A binder for this site on a BACON domain-containing protein from Prevotellaceae has to satisfy mixed chemistry. One part is a beta-sheet face where serine hydroxyls lie among aromatic and aliphatic side chains, so covering the greasy groups risks burying polar ones without a partner. The other is a largely hydrophobic stretch near the N-terminus, with backbone groups available for strand pairing.

Nothing here has been made or assayed: all structures and binding effects are computed.

Target sequence: MIKMKKHYFLIAAMAASLSLPVSFTSCGSNGSDDGIEAIDAANSVIRMKISLSGDYTKFDPSLSFYAWDLKGKGKDIHTSTGKDVNMIWEQHYGKNPFSTASAQIKGSYSSFSASLILTNSDRQEGKVSIRATVYKDEKVIRDQTLNVEILPSDISTSIGYVPEQGFTKIN

The starting binder is a 76-residue miniprotein: MTKKEKIDVIILKVRNMLEFHGISPDDAIAFAVKKLKDMGVEVTYDPDAGGYVVKDPDPDVYRFFLFLKYLPKKKQ

This is the structural model for those sequences.
């Protein structure tokens, strides 16, 4: 019998309470002129739409939506493709081109957020506009735009969005 | 997109999950394992080792596993 030799690597499991740097609102920064407004989603439908304009096609966008219920379990997302996914919905421009995408959830949540990764493999420069529109029961409650300049030296750019907080540049 | 670039994007997504989206480490690791399997990497859970193991990783997969192994730990 031939014995096959294999080379294995182990991933250690992490305890649930290990991620402290998640608090981007940490430190009570003075930049918080957005009176952060709680969204009462009980018995409501919340829809988040992300729209890209400008030079975004240069940077192979990857857009993801995340949703968690009050018990910390994944929440169902109704996607703009008409399909439902649980907890995480990803879109990658190189696989299926898009300029806009929306995610919709029903009921209370502990987290509903998005992030966008713009990859600069060709070391290009450009200006990208990112518009986030949030609807509660089909009424606009947030409509915010972030303009980002990407330089040839920027390998990648990560942008987060939380309806209660707005845009954040993630490094 | 090269394999290295795909892995770099997955690394960024895992960081965003932990640092921005508040995803638990276990859910972030499960996401990463699924992405490796989708790329054809043979990843299995070994209860005796208490974690995931990968068979014969190439250098890009090896670097990704090191990233997962050394994810930041913080006390409360």
């Amino acid at each position: 019998m031939i014995k096959m030799k294999k080379h294995y690597f182990l991933i250690a499991a992490m305890a649930a309470s290990l991620s402290l740097p998640v608090s981007f609102t940490s430190c009570g920064s003075n930049g918080s002129d957005d009176g952060i407004e709680a969204i009462d989603a009980a018995n409501s439908v919340i829809r988040m739409k992300i729209s890209l304009s400008g030079d975004y096609t240069k940077f192979d966008p990857s857009l993801s939506f995340y949703a968690w219920d009050l018990k910390g379990k994944g929440k169902d997302i109704h996607t703009s493709t008409g399909k439902d996914v649980n907890m995480i919905w990803e879109q990658h421009y190189g696989k299926n081109p898009f300029s806009t995408a929306s995610a919709q959830i029903k009921g209370s949540y502990s987290s509903f957020s998005a992030s966008l990764i713009l990859t600069n493999s060709d070391r290009q420069e450009g200006k990208v506009s990112i518009r986030a529109t949030v609807y509660k029961d089909e009424k606009v409650i947030r409509d915010q735009t972030l303009n980002v300049e990407i330089l040839p030296s920027d390998i990648s750019t990560s942008i987060g969005y939380v309806p209660e907080q707005g845009f954040t540049k993630i490094n | 997109m090269t394999k290295k670039e795909k892995i770099d994007v997955i690394i960024l997504k895992v960081r965003n999950m932990l640092e921005f989206h508040g995803i638990s480490p276990d859910d972030a690791i499960a996401f990463a394992v699924k992405k490796l399997k989708d790329m054809g990497v043979e990843v299995t859970y070994d209860p005796d080792a208490g974690g995931y193991v990968v068979k014969d990783p190439d250098p890009d997969v090896y670097r990704f596993f090191l990233f997962l192994k050394y994810l930041p730990k913080k006390k409360q």

Every swap is in the binder. Each mutant is built on, and compared with, the best design so far, which I call the working design.

## Mutant 1: I23M+G51A+L66I

Loop residue I23 rests against target Y66 and W68, G51 in strand 2 grazes target L10 and I11, and L66 in helix 3 has no steady contact. In this variant, the predicted interaction with the target is strengthened, and it becomes the working design.

The pose shifts. M23 keeps both aromatics and also reaches target I88, A51 meets target A12, and I66 makes no steady contact. Methionine's longer, flexible chain plausibly fills the patch better, though the swaps share the credit.

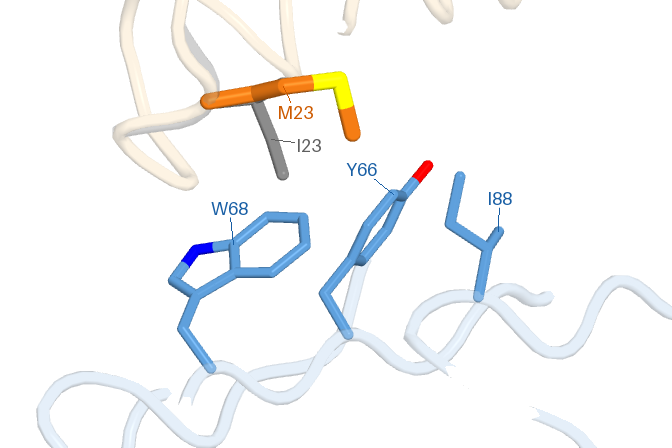
I23M beside target Y66, W68 and I88, with the old side chain gray, the new one orange and target residues blue. Throughout, dashed lines are the polar contacts of just the one model drawn; the text follows the consensus of the predictions, so the two can differ.

## Mutant 2: F65L+P72L

Both sit in helix 3, where F65 leans on target I11 and P72 has no steady partner. The predicted effect of F65L+P72L on binding is positive, so both swaps are carried forward.

L65 spans target F9 and I11, and binder N16 gains a hydrogen bond to target S158. L72 makes no steady contact, but replacing proline may stabilize the helix.

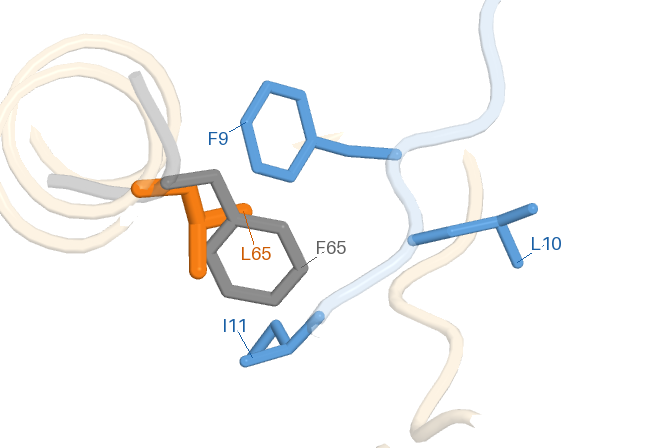
F65L with target F9, L10 and I11.

## Mutant 3: M17A+D38E

M17 in helix 1 lies against target Y66, while D38 in helix 2 has no steady contact. When M17A+D38E is introduced, the complex is predicted to be tighter, and this becomes the working design.

A17 still touches target Y66, and E38 remains unengaged. No contact is gained, so the cause is unclear, but a methyl may let the helix sit more comfortably against the ring.

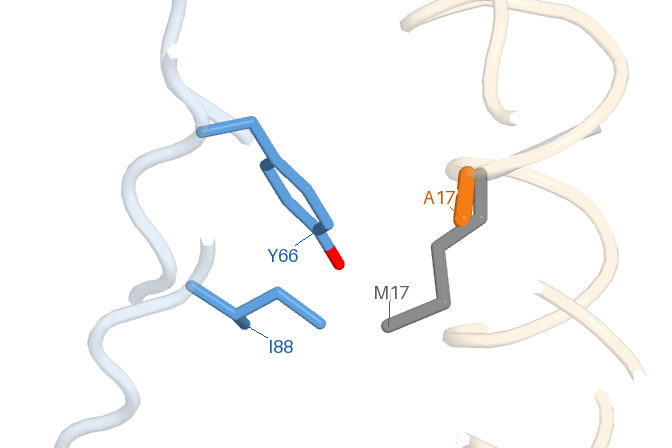
M17A with target Y66 and I88.

## Mutant 4: K6R+L12Q

In helix 1, binder K6 has no steady partner and L12 covers target I117. Against the target, this form is predicted to perform on a par with the working design, which stays unchanged.

R6 finds no partner either. Q12 keeps target I117, touches S158 and hydrogen-bonds to N171, suggesting that this spot accepts a polar group.

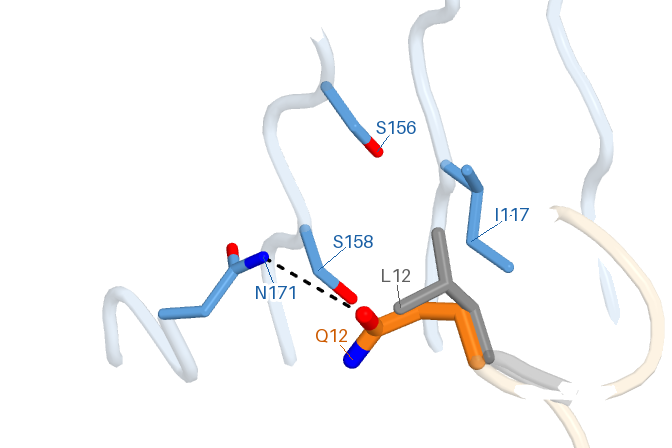
L12Q with target I117, S156, S158 and N171.

## Mutant 5: K13H+H21F+D27N

In helix 1, K13 hydrogen-bonds to target S62 and forms a salt bridge with E90. H21 nestles by target Y66, W68 and A114, hydrogen-bonding to S113 and S115. D27 in helix 2 touches target M87. In this variant, the modelled interaction is greatly weakened, and the swaps are dropped.

H13 bonds to target serines but loses the salt bridge, and N27 adds target W68. F21's ring cannot hydrogen-bond, and it takes over target G160 and V162 as binder F20 loses them. The new contacts apparently cannot replace the original polar pairings and F20's fit.

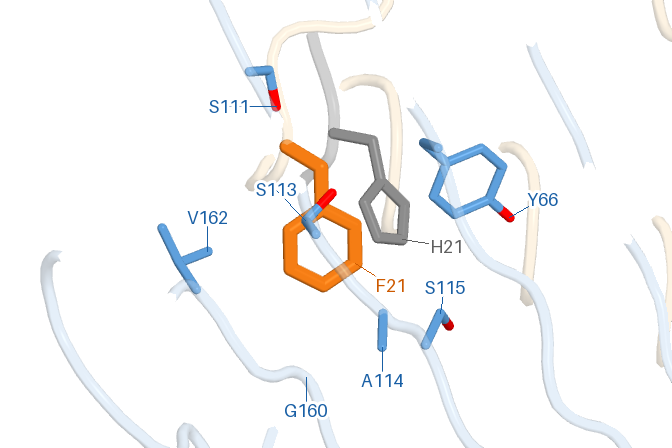
H21F with target Y66, S113, S115, G160 and V162.

## Mutant 6: E5W+R15Q

In helix 1, E5 hydrogen-bonds to target S121, and R15 only brushes target S158, I170 and N171. The computed effect on binding is negative, so neither swap is kept.

W5 lies on target T119, S121 and I155 without the hydrogen bond. Q15 has no steady contact, and binder N16 loses target S158. Added hydrophobic surface seems a poor trade for these polar links.

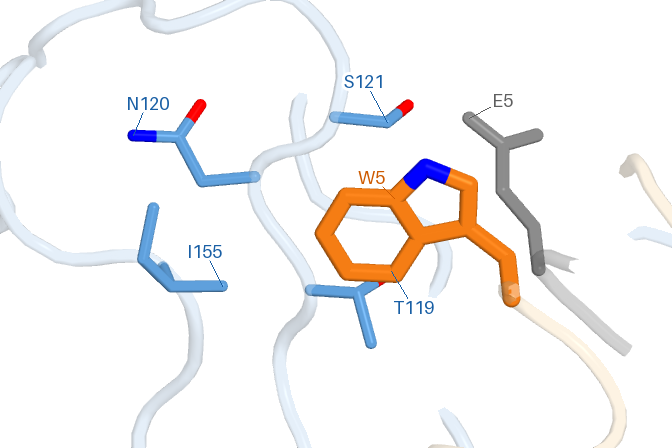
E5W with target T119, S121 and I155.

## Mutant 7: F20S+V54I

F20 in helix 1 sits among target G160, Y161, V162, T168 and I170, while V54 in strand 2 pairs its backbone with target F9. When F20S+V54I is introduced, the predicted complex is far weaker, and the mutant is discarded.

No reliable pose emerges. Isoleucine should still allow strand pairing, so I suspect F20S: serine cannot fill the space a phenyl ring leaves.

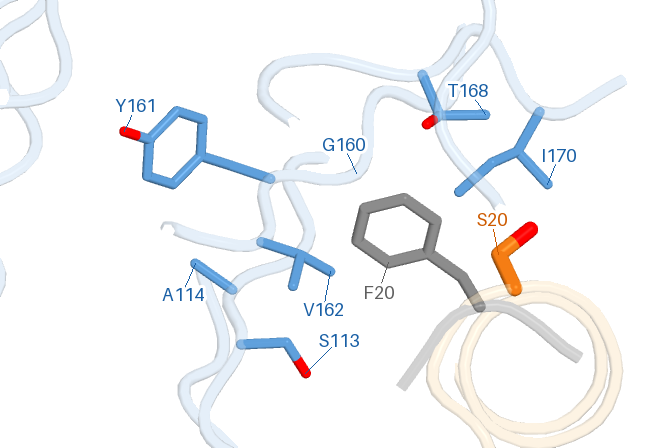
F20S with target G160, Y161, V162, T168 and I170.

## Mutant 8: I29T+F31I

In helix 2, I29 contacts target I11 and A13, and F31 covers target I88 and E90. This form is predicted to perform far worse than the working design and is set aside.

T29 merely skims target I11 and A12, and I31 retains only I88. Both side chains shrink, probably loosening the helix's hydrophobic packing on both parts of the site.

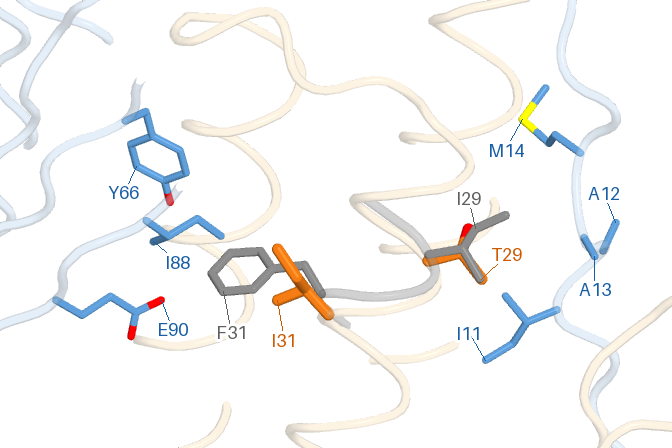
I29T+F31I with target I11, A13, I88 and E90.

## Mutant 9: A17L+L65V

A17 touches target Y66, and L65 bridges target F9 and I11. In the A17L+L65V variant, the predicted interaction is severely weakened, so the working design stands.

The model finds no convincing pose. Leucine may crowd target Y66, consistent with the earlier gain when alanine replaced methionine. Valine, shorter and less suited to a helix, may also fall short of its partners.

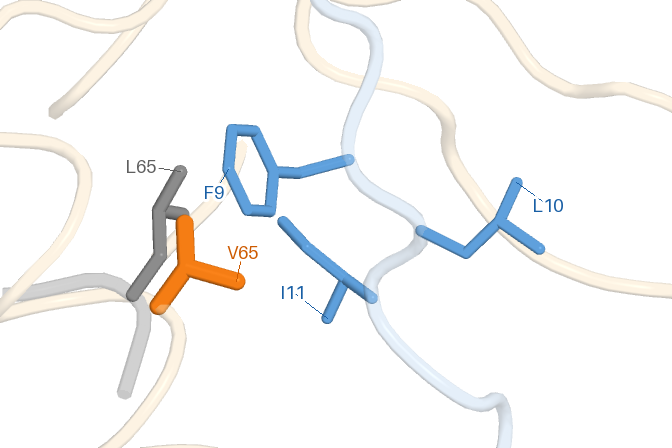
L65V with target F9, L10 and I11.

## Mutant 10: I66M+L72H

In the working design, I66 reaches target F9 and L72 just grazes target I11. The expected effect on binding is strongly negative, and both swaps are rejected.

M66 keeps target F9 and H72 meets A12, but binder I29, F20 and H21 lose target I11, Y161 and W68, respectively. Changes in helix 3 may unsettle the wider interface, though the local contacts do not explain how.

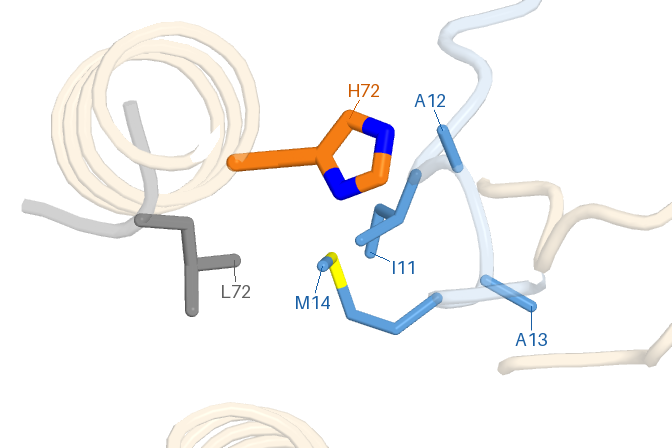
L72H with target I11, A12, A13 and M14.

## Mutant 11: K6R+K13H+N16E

Binder K6 is unengaged, K13 pairs with target S62 and E90, and N16 bonds to target S158 while touching I170. With these swaps, the modelled complex is much weaker, and they are not retained.

The binder has no dependable pose. K6R was tolerated in mutant 4, which points toward the other swaps. Histidine is shorter than lysine and mostly neutral, while E16 puts a charge beside hydrophobic target I170.

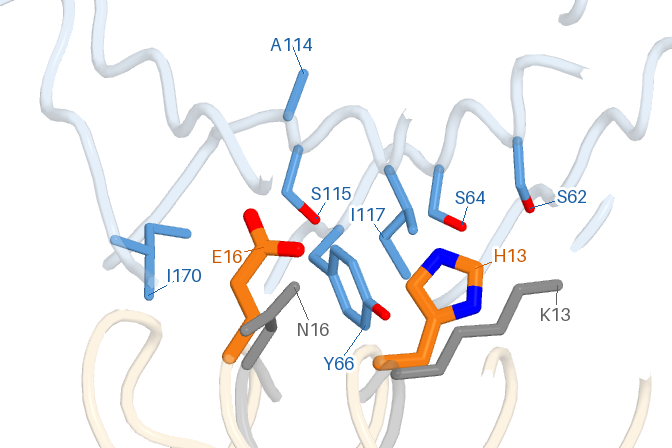
K13H+N16E laid onto the earlier design's pose, with target S62, S115, I117 and I170.

## Mutant 12: F20N+Y52E

F20 occupies the patch around target V162 and I170, and Y52 in strand 2 pairs its backbone with target I11. This form is predicted to do far worse than the working design and goes no further.

No trustworthy pose results. As with serine, a small polar residue at 20 probably leaves the patch unfilled. Glutamate beside a greasy strand could add to the cost.

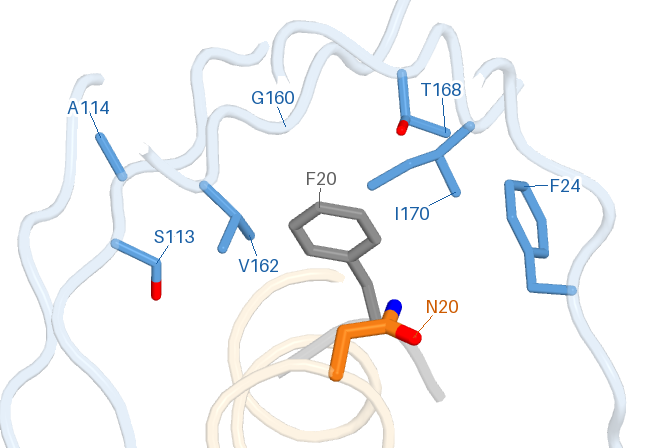
F20N with target G160, V162, T168 and I170.

## Mutant 13: M1H+K13V

The binder's terminal M1 touches target H92, and K13 links target S62 and E90. In this variant, the computed interaction is sharply weakened, so it is dropped.

The pose is again uncertain. Valine can supply neither of lysine's polar bonds, making K13V the likelier cause, although it is not tested alone.

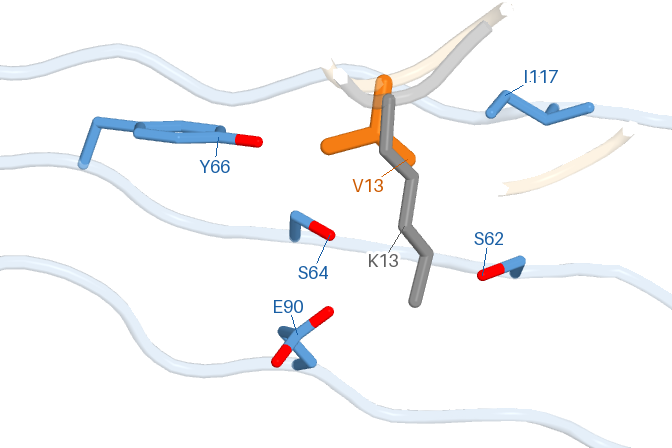
K13V laid onto the earlier design's pose, with target S62, S64 and E90.

## Mutant 14: D26E+A51F+D56E

D26 in helix 2 hydrogen-bonds to the backbone of target M14 and A15. A51 skims target L10 through A12, and loop residue D56 pairs its backbone with target H7. The predicted effect on binding is neutral, leaving the working design in place.

The pose shifts, none of the new residues holds a steady contact, and binder Y52 loses its pairing with target I11. The contacts do not explain why this costs so little, but the N-terminal stretch may accept more than one arrangement.

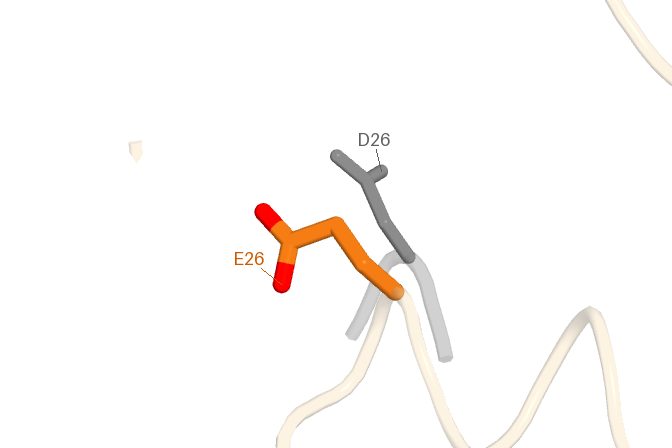
D26E, with the old binder laid onto the new pose and no target residue close enough to draw.

## Mutant 15: E5R+K35R

E5 bonds to target S121, and K35 in helix 2 forms a salt bridge with target E90. When E5R+K35R is introduced, the complex is predicted to be weaker, and neither swap is adopted.

R35 preserves its bridge. R5 gains one with target D122 but, like tryptophan, touches S121 without hydrogen-bonding. An exposed ion pair may not repay that loss.

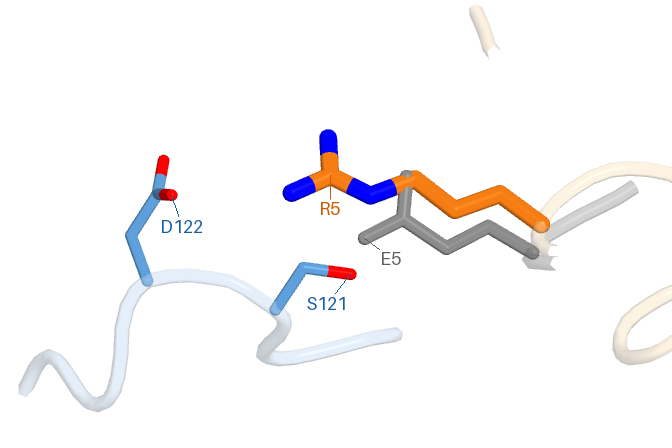
E5R with target S121 and D122.

## Mutant 16: R15M+A51L

Both old residues make only glancing contact, R15 near target S158 and A51 along target L10 through A12. This form is predicted to fare much worse than the working design and is discarded.

The pose moves, and neither new side chain finds a steady partner. Bulk at 51 is an unconvincing explanation, since phenylalanine was tolerated. As with R15Q, binder N16 loses target S158, so arginine may support that bond indirectly.

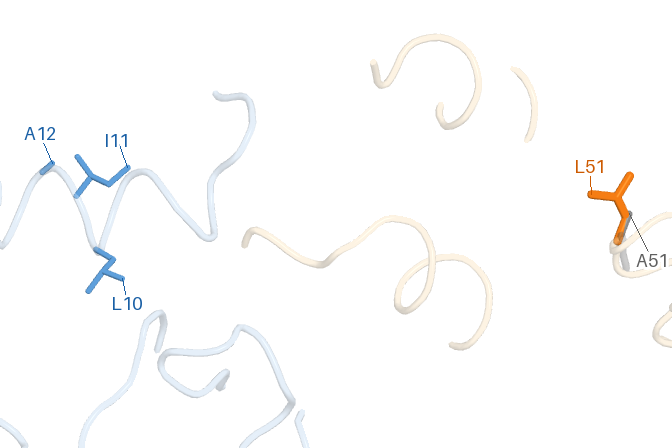
A51L with target L10, I11 and A12.

## Mutant 17: M23L+Y52T

M23 spans target Y66, W68 and I88, while Y52 pairs with the backbone of target I11. In this variant, the predicted interaction is weakened, so the working design is retained.

T52 keeps the pairing and adds packing against target I11. L23 touches only target W68, and binder N16 loses target S158. As with the original isoleucine, a branched chain at 23 seems to lack methionine's reach.

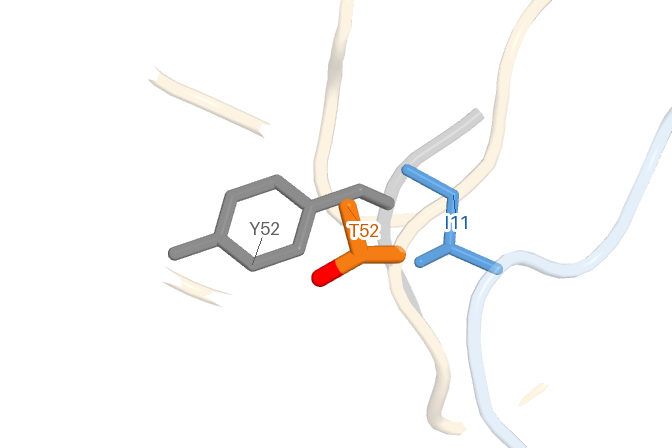
Y52T with target I11.

## What this target wants

The best design overall is mutant 3, carrying M17A+I23M+D38E+G51A+F65L+L66I+P72L. It is predicted to bind far better than the start, with a confidently modelled interface.

Final sequence: MTKKEKIDVIILKVRNALEFHGMSPDDAIAFAVKKLKEMGVEVTYDPDAGAYVVKDPDPDVYRFLIFLKYLLKKKQ

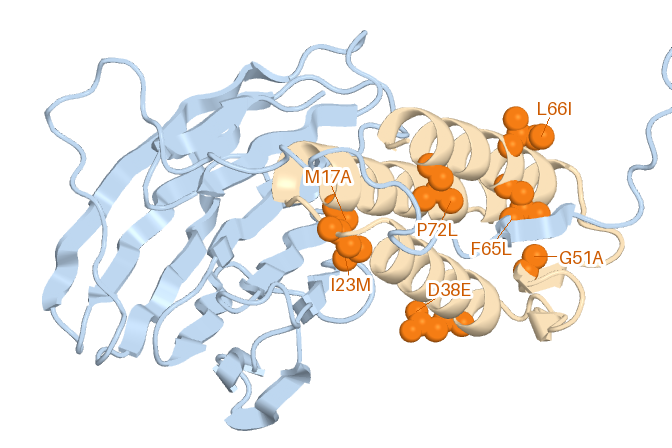
The final complex, with the target pale blue, the binder pale orange and side chains that differ from the start as orange spheres.

Since the swaps always come in groups, individual preferences are inferences. On the sheet face, the predictions favor an aromatic at binder position 20 over target G160 through V162 and I170, a small residue at 17 against target Y66, and methionine at 23 reaching target I88. Around these, they favor matched polar groups: K13 for target S62 and E90, H21 for target S113 and S115, N16 for target S158 with R15 beside it, and E5 for target S121.

Along the target's N-terminal stretch, the favored design pairs the backbone of binder 52 and 54 with target I11 and F9, and covers those side chains with aliphatic I29, L65 and I66. Binder F31 adds a broad hydrophobic contact at target I88.

The predictions argue against small polar residues at 20, bulk at 17, shorter side chains at 29, 31 or 65, and removing the charge at 13. Positions 6 and 12 appear more forgiving. Above all, avoid giving up a well-placed hydrogen bond just to touch more of the target.